The target is a DUF2789 domain-containing protein: MDTTPVDLSHLFEQLGLEGQPNAIAQFMATHKLTSQIHFIEAPFWTQAQKSFLTEALEADAQWTELIEQLDTQLRKP

The starting binder is an antibody Fv: VH: QVQLVQSGAEVKKPGASVKVSCKAFGYTSTARGVHWVRQAPGQGLEWVGWILTSYGYTRYAQKFQGRVTMTRDTSISTAYMELSRLRSDDTAVYYCARLYKLGPDIRISWGQGTMVTVSS VL: DIQMTQSPSSVSASVGDRVTIACQASQYVDNILNWYQQRPGKAPQLLIYAATNLQSGVPSRFSGSGSGTDFTLTINSLQPEDFATYYCQQRDYFPYTFGGGTKLEIK

Structure prediction before any mutation:
């Protein structure tokens, strides 16, 4: 678990989402955030997804960088 | 393995502010999430709020919204909780806590607590 | 806010007894529930996370069960060091509310 490298595909699978590159790209294209909404408050997360993301950002270094990358992508036009 | 050391006890008058610090020591090099929990004398635990230190993102319990501010200084691995417009029922021990993973296991380190006494 | 109701508020028991502490959430919190032990004058310490997972180093006489709204902490064969106050906490929805605590006293 902690010794296994992670990538964005693994993050999506942990969120219960399809992890293939085209599914990730489609997710990013259809789920955008304004500058005023924090990432974990996004309306499109289920409660289970919010709970996972909160714990991961708080406690799990291997997810933090990937979550920050996703956050950046979701704010791009 | 992570140790949290809090600033010392404070005595304040109603209407004043208090700022409690929480410094992390150990192999965890970056402070990420810090909870603040208080406990009035003889009472239970009460969640005050949380700061995600990498983002600076905060969430506060509704009763503290507008009176509490949580900040951090990642260069010295320190989180802060400032509570303003103090009143006597804010008298409590204030704890900081960090949740982290060690292998597959979830761990929580707690600070030693900071007694804040508010009296006229 | 989610209200967390613990029962009983206190219990007297003897070394060797089995004790059960209940925690009820006012709405569904999945399994995102922690149990803590707090000895007098000390900070709380985590015992169980995600309702059922013993933190490493916690004795196997502690166990947690439940999901959704009803949760139980069980201590089998009480030891002298188990006399403390126990709290549940949900971590599914902000604010992460605690139960009112259960004080376990020696009979």
């Amino acid at each position: 678990m902690d010794t296994t490298p992670v990538d964005l595909s693994h993050l999506f699978e942990q969120l219960g989402l399809e992890g293939q590159p085209n599914a990730i790209a489609q997710f990013m294209a259809t789920h955008k955030l304004t500058s005023q909404i924090h990432f974990i408050e996004a309306p499109f997360w289920t409660q289970a997804q919010k709970s996972f993301l909160t714990e991961a950002l708080e406690a799990d270094a291997q997810w933090t960088e990937l979550i920050e990358q996703l956050d950046t992508q979701l704010r791009k036009p | 393995q992570v140790q949290l050391v809090q600033s010392g006890a404070e005595v304040k008058k109603p209407g004043a502010s208090v700022k409690v610090s929480c410094k992390a020591f150990g192999y965890t090099s970056t402070a990420r999430g810090v909870h603040w929990v208080r406990q009035a004398p003889g009472q239970g635990l009460e969640w005050v709020g949380w700061i995600l230190t990498s983002y600076g993102y905060t969430r506060y319990a509704q009763k503290f919204q507008g009176r509490v501010t949580m900040t951090r200084d990642t260069s010295i691995s320190t989180a802060y909780m400032e509570l303003s417009r103090l009143r006597s029922d804010d008298t409590a021990v204030y704890y900081c806590a960090r949740l982290y993973k060690l292998g597959p296991d979830i761990r929580i380190s707690w600070g030693q607590g900071t007694m804040v006494t508010v009296s006229s | 806010d989610i209200q967390m109701t613990q029962s009983p508020s206190s219990v007297s028991a003897s070394v060797g007894d089995r004790v059960t502490i209940a925690c009820q959430a006012s709405q569904y919190v999945d399994n995102i529930l922690n149990w803590y032990q707090q000895r007098p004058g000390k900070a709380p310490q985590l015992l169980i996370y995600a309702a059922t997972n013993l933190q490493s180093g916690v004795p196997s006489r502690f166990s947690g069960s439940g999901s959704g709204t009803d949760f139980t902490l069980t201590i089998n064969s009480l030891q002298p060091e188990d006399f403390a106050t126990y709290y549940c906490q949900q971590r599914d929805y902000f604010p992460y509310t605690f139960g009112g605590g259960t004080k376990l006293e020696i009979k």

The site is largely helical. Target Glu58 meets both antibody chains, accepting a hydrogen bond from heavy chain (HC) His35 and forming a salt bridge with light chain (LC) Arg91. CDR-H2 covers target His38, Ile40, Glu41, Thr54 and Leu57, CDR-H3 reaches Ala59 and Asp60, and CDR-L3 faces Gln47 and Ser51.

Binder residues carry the prefix HC or LC, and unprefixed residues belong to the target. Numbering is sequential along each chain and follows no antibody scheme. All structures and binding outcomes here are computed predictions, not assay measurements. Each trial starts from the best design so far, called the parent sequence.

## Trial 1: LC I32V

When LC I32V is introduced into the starting design, predicted binding is essentially unchanged. LC Ile32, in CDR-L1, only grazes Ser51, and the shorter valine makes no lasting contact, so little seems to be at stake. The mutation is not kept.

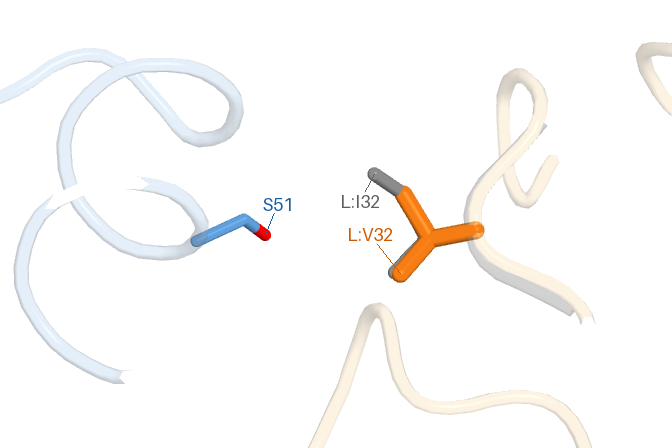
LC I32V beside target Ser51, with the old side chain in gray, the new one in orange and the target in blue. In every panel, a dashed line is a polar contact in that particular model; the discussion ignores those that don't recur across predictions.

## Trial 2: LC D92Y

With LC D92Y in place, predicted binding is stronger than for the parent sequence. LC Asp92, in CDR-L3, hydrogen bonds to Ser51 and, through its backbone, to Gln47. Tyrosine keeps the Gln47 bond and trades the bonds to Ser51 for packing against Gln47, Ala48 and Ser51. A broad ring probably covers this helical turn better than a small carboxylate can. The variant becomes the parent sequence.

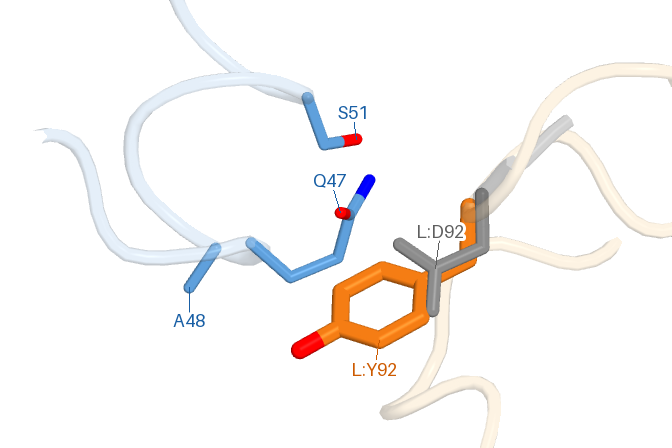
LC D92Y with target Gln47, Ala48 and Ser51.

## Trial 3: LC F94T

Modelling of LC F94T places it far below the parent sequence. LC Phe94, in CDR-L3, rests on Thr54, whereas threonine finds no stable contact. LC Tyr92 also loses its packing on Ala48 and Ser51, and a new hydrogen bond from HC Tyr55 to Asp71 does not compensate. The phenyl ring may both cover Thr54 and brace its own loop, and it is retained.

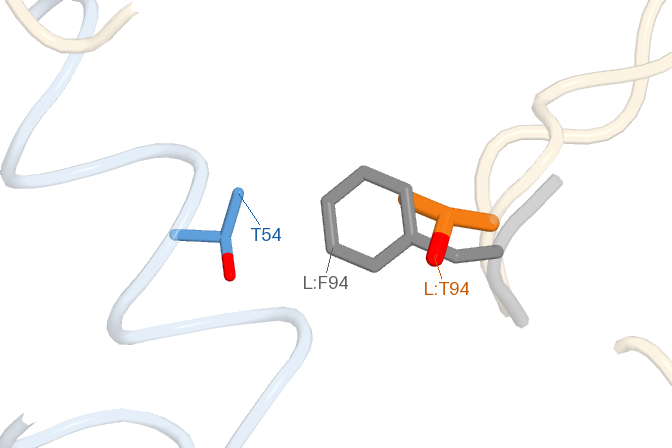
LC F94T with target Thr54.

## Trial 4: HC R59G and LC Y92F

Taken together, HC R59G and LC Y92F are predicted to disfavor binding. Glycine removes the CDR-H2 salt bridge from HC Arg59 to Glu41, along with a close approach to the like-charged Lys50. LC Phe92 preserves the contacts of tyrosine. The lost salt bridge is therefore the likelier cause, although the mutations are not separated. Neither is kept.

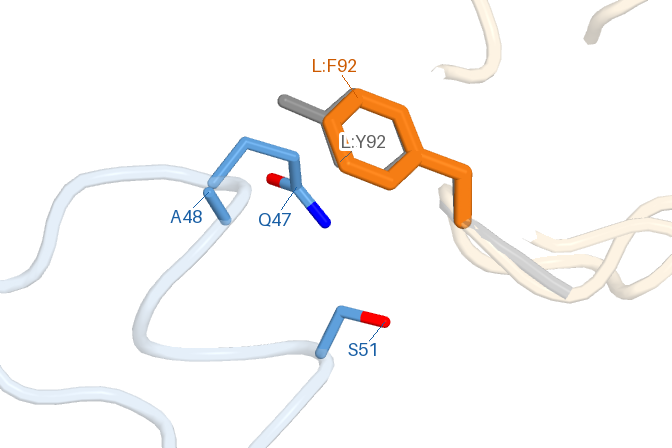
LC Y92F with target Gln47, Ala48 and Ser51.

## Trial 5: LC D30S and LC Y92D

Following LC D30S and LC Y92D, the antibody is expected to bind more weakly. LC position 30, in CDR-L1, has no steady partner before or after. LC Asp92 recovers its hydrogen bonds to Ser51 but gives up the ring's packing, which plausibly explains the decline despite a new bond from HC Tyr55 to Asp71. The parent sequence stands.

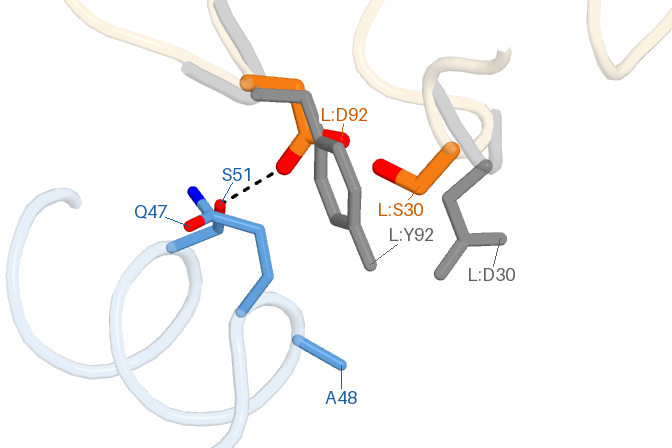
LC Y92D and LC D30S with target Gln47, Ala48 and Ser51.

## Trial 6: HC Y100V and LC Y92D

When HC Y100V and LC Y92D are introduced, predicted binding is weakened. Either residue at HC position 100 merely brushes Ala59, but CDR-H3 contacts shift: HC Lys101 moves its salt bridge from Asp60 to Glu55, and HC Leu99 leaves Glu58. LC Asp92 bonds to Gln47 and Ser51 without covering Ala48 and Ser51 as the ring does. Both mutations could contribute, and both are discarded.

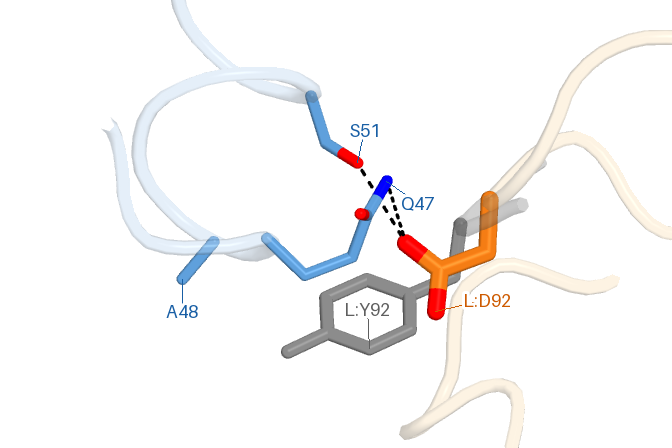
LC Y92D with target Gln47, Ala48 and Ser51.

## Trial 7: HC A31S and LC I32V

With HC A31S and LC I32V in place, computed binding is stronger than for the parent sequence. HC position 31, in CDR-H1, skims Glu58 before and after, as LC position 32 does Ser51, so the contacts do not explain the gain. The neutral result of trial 1 points toward the serine or the combination, but HC A31S is not tested alone. Both are carried forward.

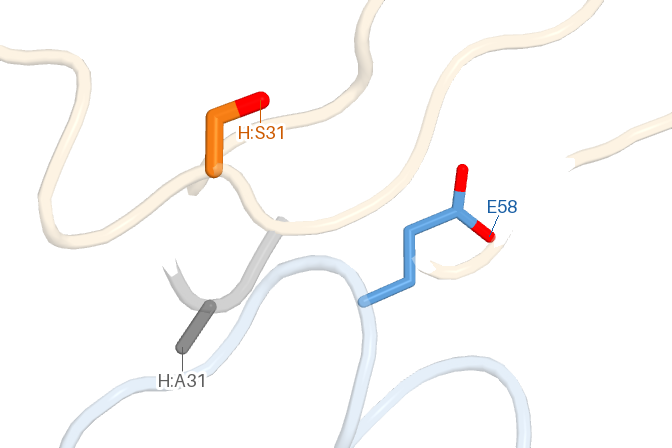
HC A31S beside target Glu58, with the old binder laid onto the new pose.

## Trial 8: LC Y92D

Modelling of LC Y92D alone places it far below the parent sequence. Aspartate again exchanges packing on Gln47, Ala48 and Ser51 for hydrogen bonds to Ser51. LC Phe94 also leaves Thr54 and HC Leu52 leaves Glu58, although HC Trp50 gains Ile40. With no second mutation involved, this supports the view that polar bonds here cannot replace the ring. Tyrosine stays.

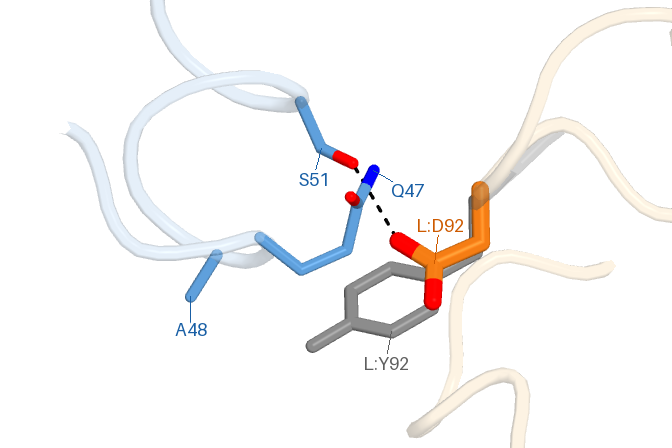
LC Y92D with target Gln47, Ala48 and Ser51.

## Trial 9: HC S54R and HC Y57Q

As a pair, HC S54R and HC Y57Q are predicted to disfavor binding strongly. Both lie in CDR-H2. HC Arg54 adds a salt bridge to Glu68 where serine has no partner. HC Gln57 still lies against His38 but loses tyrosine's packing and hydrogen bond with Glu41. The new ion pair may be a poor exchange for that hold, though the arginine could carry its own cost. Neither is kept.

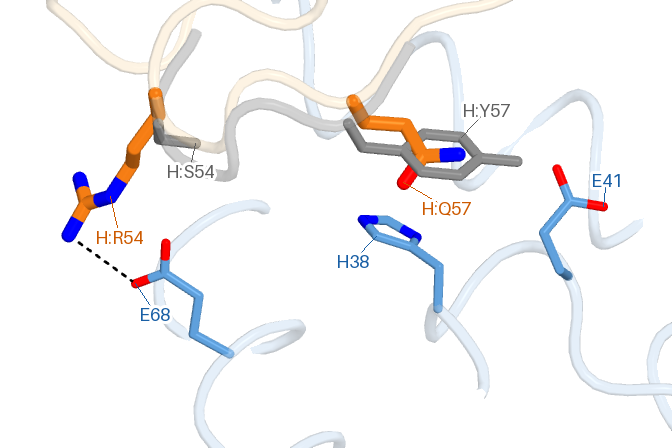
HC Y57Q and HC S54R with target His38, Glu41 and Glu68.

## Trial 10: HC W50I and HC Y57H

Following HC W50I and HC Y57H, the antibody is expected to bind far more weakly. In the parent sequence, HC Trp50 lies against Thr54 and Glu58, HC Tyr57 lies against His38 and Glu41, and each hydrogen bonds to its glutamate. The variant cannot be placed reliably on the target, so its contacts are unknown. Shrinking both CDR-H2 aromatics plausibly removes too much surface, and the pair is dropped.

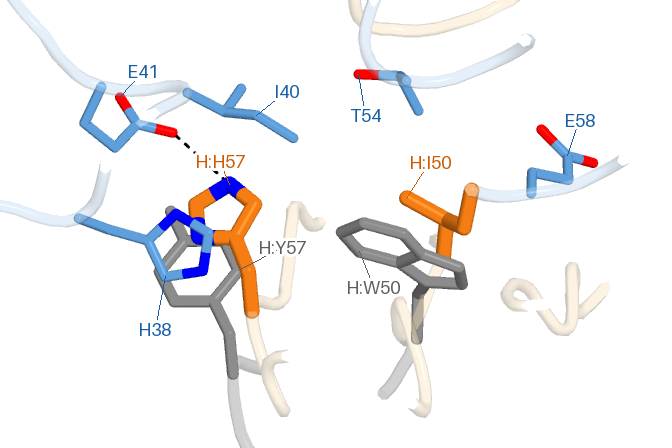
HC Y57H and HC W50I with target His38, Ile40, Glu41, Thr54 and Glu58.

## Trial 11: HC H35Y and HC Y55N

When HC H35Y and HC Y55N are introduced, predicted binding is greatly weakened. HC His35, in CDR-H1, packs and hydrogen bonds with Glu58, which the bulkier tyrosine hardly contacts. In CDR-H2, HC Asn55 gives up Leu57 and only grazes His38. Despite some new contacts, packing is lost between HC Leu52 and Glu58 and between HC Tyr57 and Glu41, as is the backbone bond from HC Lys101 to Ala59. A disturbed fit around Glu58 is a reasonable inference, but neither mutation is isolated. Both are discarded.

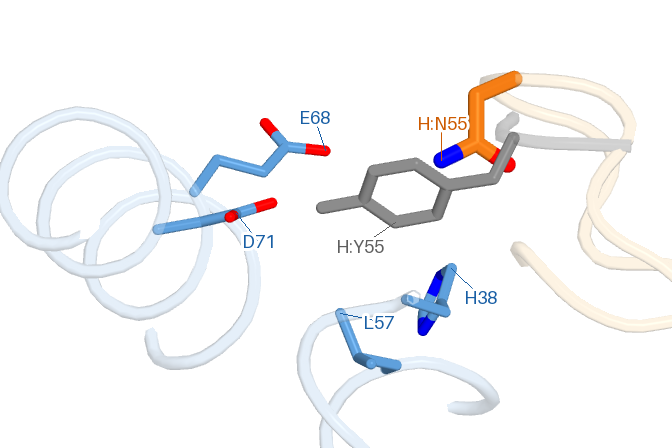
HC Y55N with target His38, Leu57, Glu68 and Asp71.

## Trial 12: HC I106L

With HC I106L in place, predicted binding is about the same as for the parent sequence. This CDR-H3 isoleucine lightly touches Glu55. Leucine does likewise and also brushes Ala59, while HC Trp50 picks up Ile40. Exchanging isomers at the margin appears to matter little, and the mutation is not kept.

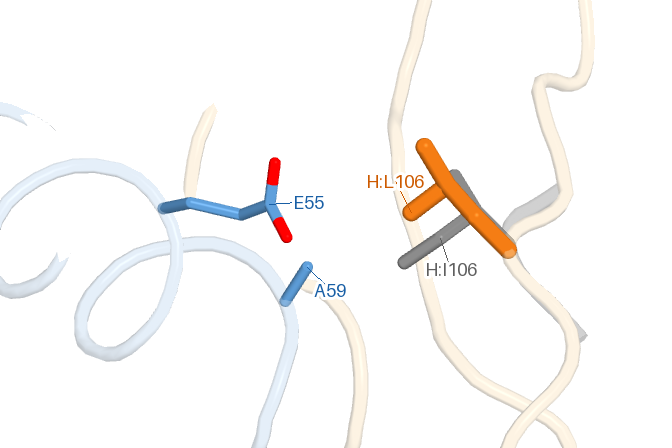
HC I106L with target Glu55 and Ala59.

## Trial 13: LC Y92K

Modelling of LC Y92K places it far below the parent sequence. No trustworthy bound arrangement emerges, so the lysine's contacts cannot be described. A flexible, charged chain probably cannot reproduce the ring's fit over Gln47, Ala48 and Ser51. Charges of both signs have now fared poorly here, and tyrosine remains.

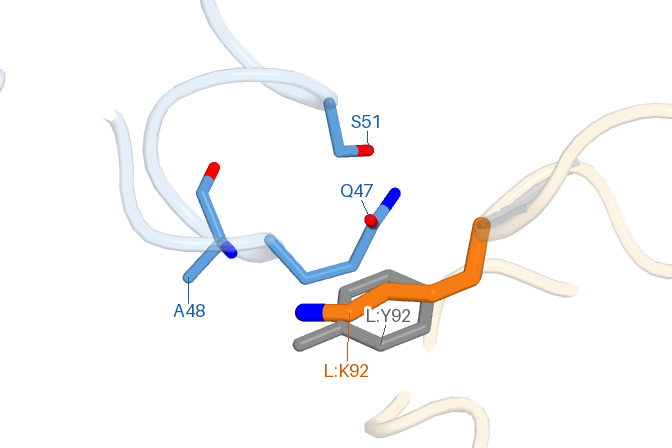
LC Y92K beside target Gln47, Ala48 and Ser51, with the variant laid onto the earlier design's pose.

## Trial 14: HC Y55D

Taken on its own, HC Y55D is predicted to favor binding. Tyrosine's packing on Leu57 gives way to a hydrogen bond from aspartate to His38, and both HC Trp50 and HC Tyr57 gain packing on Ile40. A carboxylate is a good acceptor for histidine, and its small size may let the neighboring rings settle. This also cautions against blaming trial 11 on the loss of HC Tyr55. The variant becomes the parent sequence.

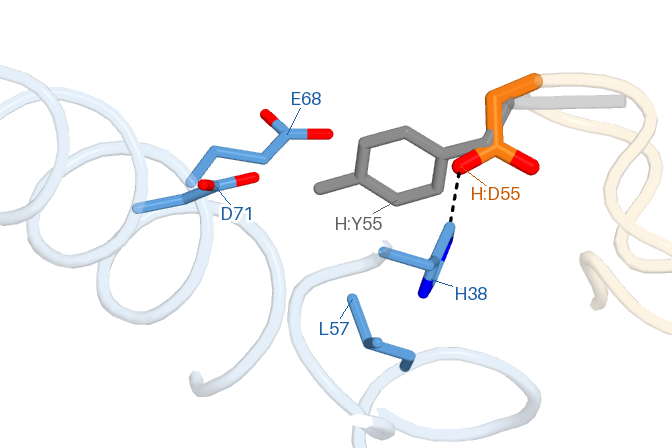
HC Y55D with target His38, Leu57, Glu68 and Asp71.

## Trial 15: LC Y93L

Following LC Y93L, the antibody is expected to bind about as strongly as before. Leucine rests on Gln47 as tyrosine does, suggesting that this CDR-L3 position needs no ring. Elsewhere, HC Arg32 gains a salt bridge to Glu68, HC Leu99 leaves Ala59, and LC Tyr92 loses a hydrogen bond to the Ala48 backbone. The parent sequence stands.

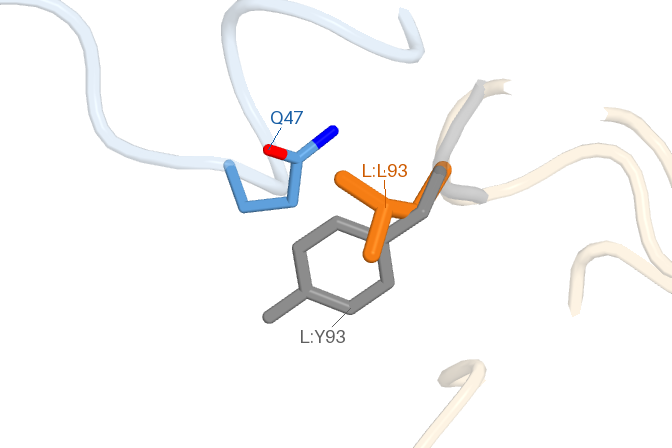
LC Y93L with target Gln47.

## Trial 16: HC Y100R

When HC Y100R is introduced, predicted binding is left essentially unchanged. Both side chains only skim Ala59, and the arginine forms no salt bridge despite the acidic site. HC Leu99 slips off Ala59 and HC Arg59 nears Lys50, with little apparent net effect. The mutation is not kept.

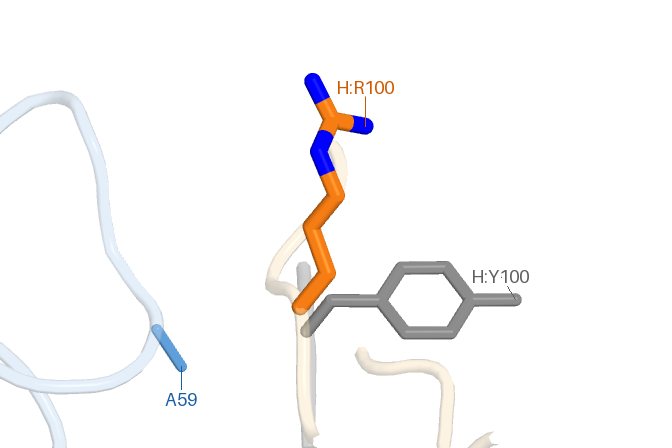
HC Y100R with target Ala59.

## Trial 17: LC Y92E and LC Y96I

With LC Y92E and LC Y96I in place, computed binding is far weaker than for the parent sequence. LC Glu92 holds Gln47 and hydrogen bonds to Ser51, but loses Ala48 and the packing on Ser51. Further along CDR-L3, LC Ile96 loses a faint contact with Thr54, and HC His35 no longer packs against Glu58. Earlier trials make the charge at LC position 92 the likelier cause, without excluding the isoleucine. Neither is kept.

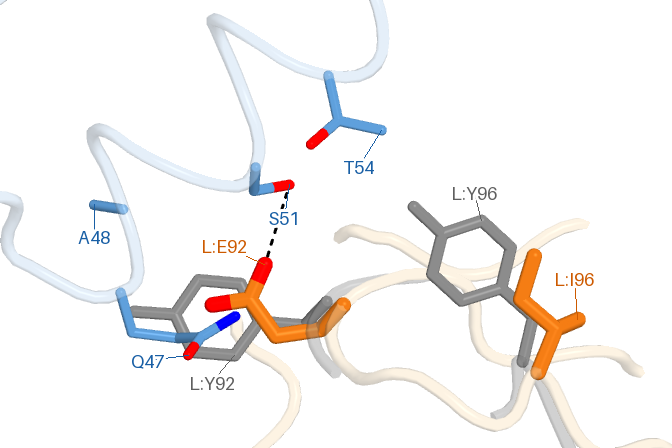
LC Y92E and LC Y96I with target Gln47, Ala48, Ser51 and Thr54.

## Trial 18: HC R32L

Modelling of HC R32L places it level with the parent sequence. At this CDR-H1 position, leucine preserves the backbone hydrogen bond and packing with Glu58. Arginine's contacts with Thr64 disappear, as does the packing of HC Leu99 on Ala59, so these appear dispensable. The parent sequence is unchanged.

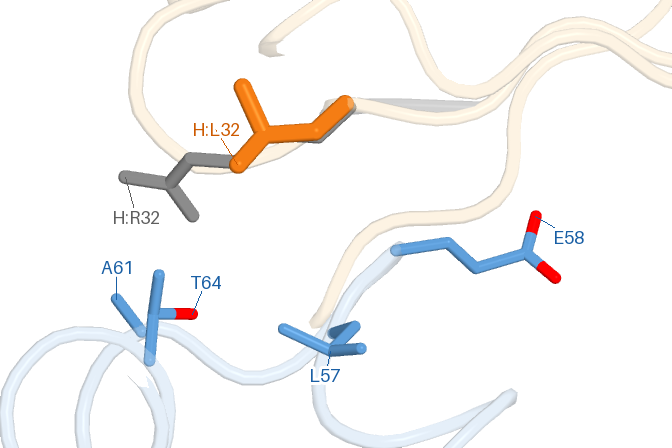
HC R32L with target Leu57, Glu58, Ala61 and Thr64.

## The resulting design

The best design is that of trial 14: VH: QVQLVQSGAEVKKPGASVKVSCKAFGYTSTSRGVHWVRQAPGQGLEWVGWILTSDGYTRYAQKFQGRVTMTRDTSISTAYMELSRLRSDDTAVYYCARLYKLGPDIRISWGQGTMVTVSS VL: DIQMTQSPSSVSASVGDRVTIACQASQYVDNVLNWYQQRPGKAPQLLIYAATNLQSGVPSRFSGSGSGTDFTLTINSLQPEDFATYYCQQRYYFPYTFGGGTKLEIK

It carries HC A31S, HC Y55D, LC I32V and LC D92Y. It is predicted to bind far better than the starting design, and its interface is modelled with confidence.

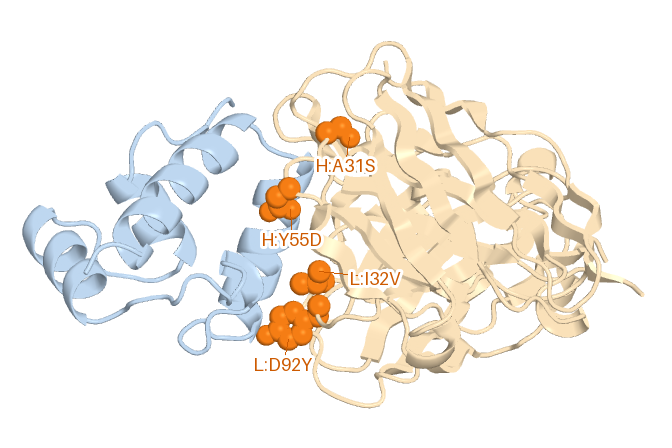
The whole final complex, with the target in pale blue, the binder in pale orange and the side chains that differ from the start as orange spheres.

The predictions favor aromatic packing over this target's helical surface. The clearest cases are LC Tyr92 across Gln47, Ala48 and Ser51, and LC Phe94 on Thr54. HC Trp50 and HC Tyr57 appear to do similar work around Ile40 while hydrogen bonding to glutamates, although that evidence comes from paired mutations. At HC position 55, a short aspartate that bonds to His38 is preferred to tyrosine.

The best model also gives the site's acidic residues specific partners: HC His35, HC Trp50 and LC Arg91 for Glu58, HC Tyr57 and HC Arg59 for Glu41, and HC Lys101 for Asp60. HC Leu52 and HC Leu99 supply nonpolar packing around Glu58. HC positions 32, 100 and 106 and LC position 93 tolerate the single replacements tried, and added arginines bring no evident gain. The predictions favor keeping this network intact and avoiding a charge at LC position 92, a small polar residue at LC position 94, and smaller side chains at HC positions 50 and 57 together.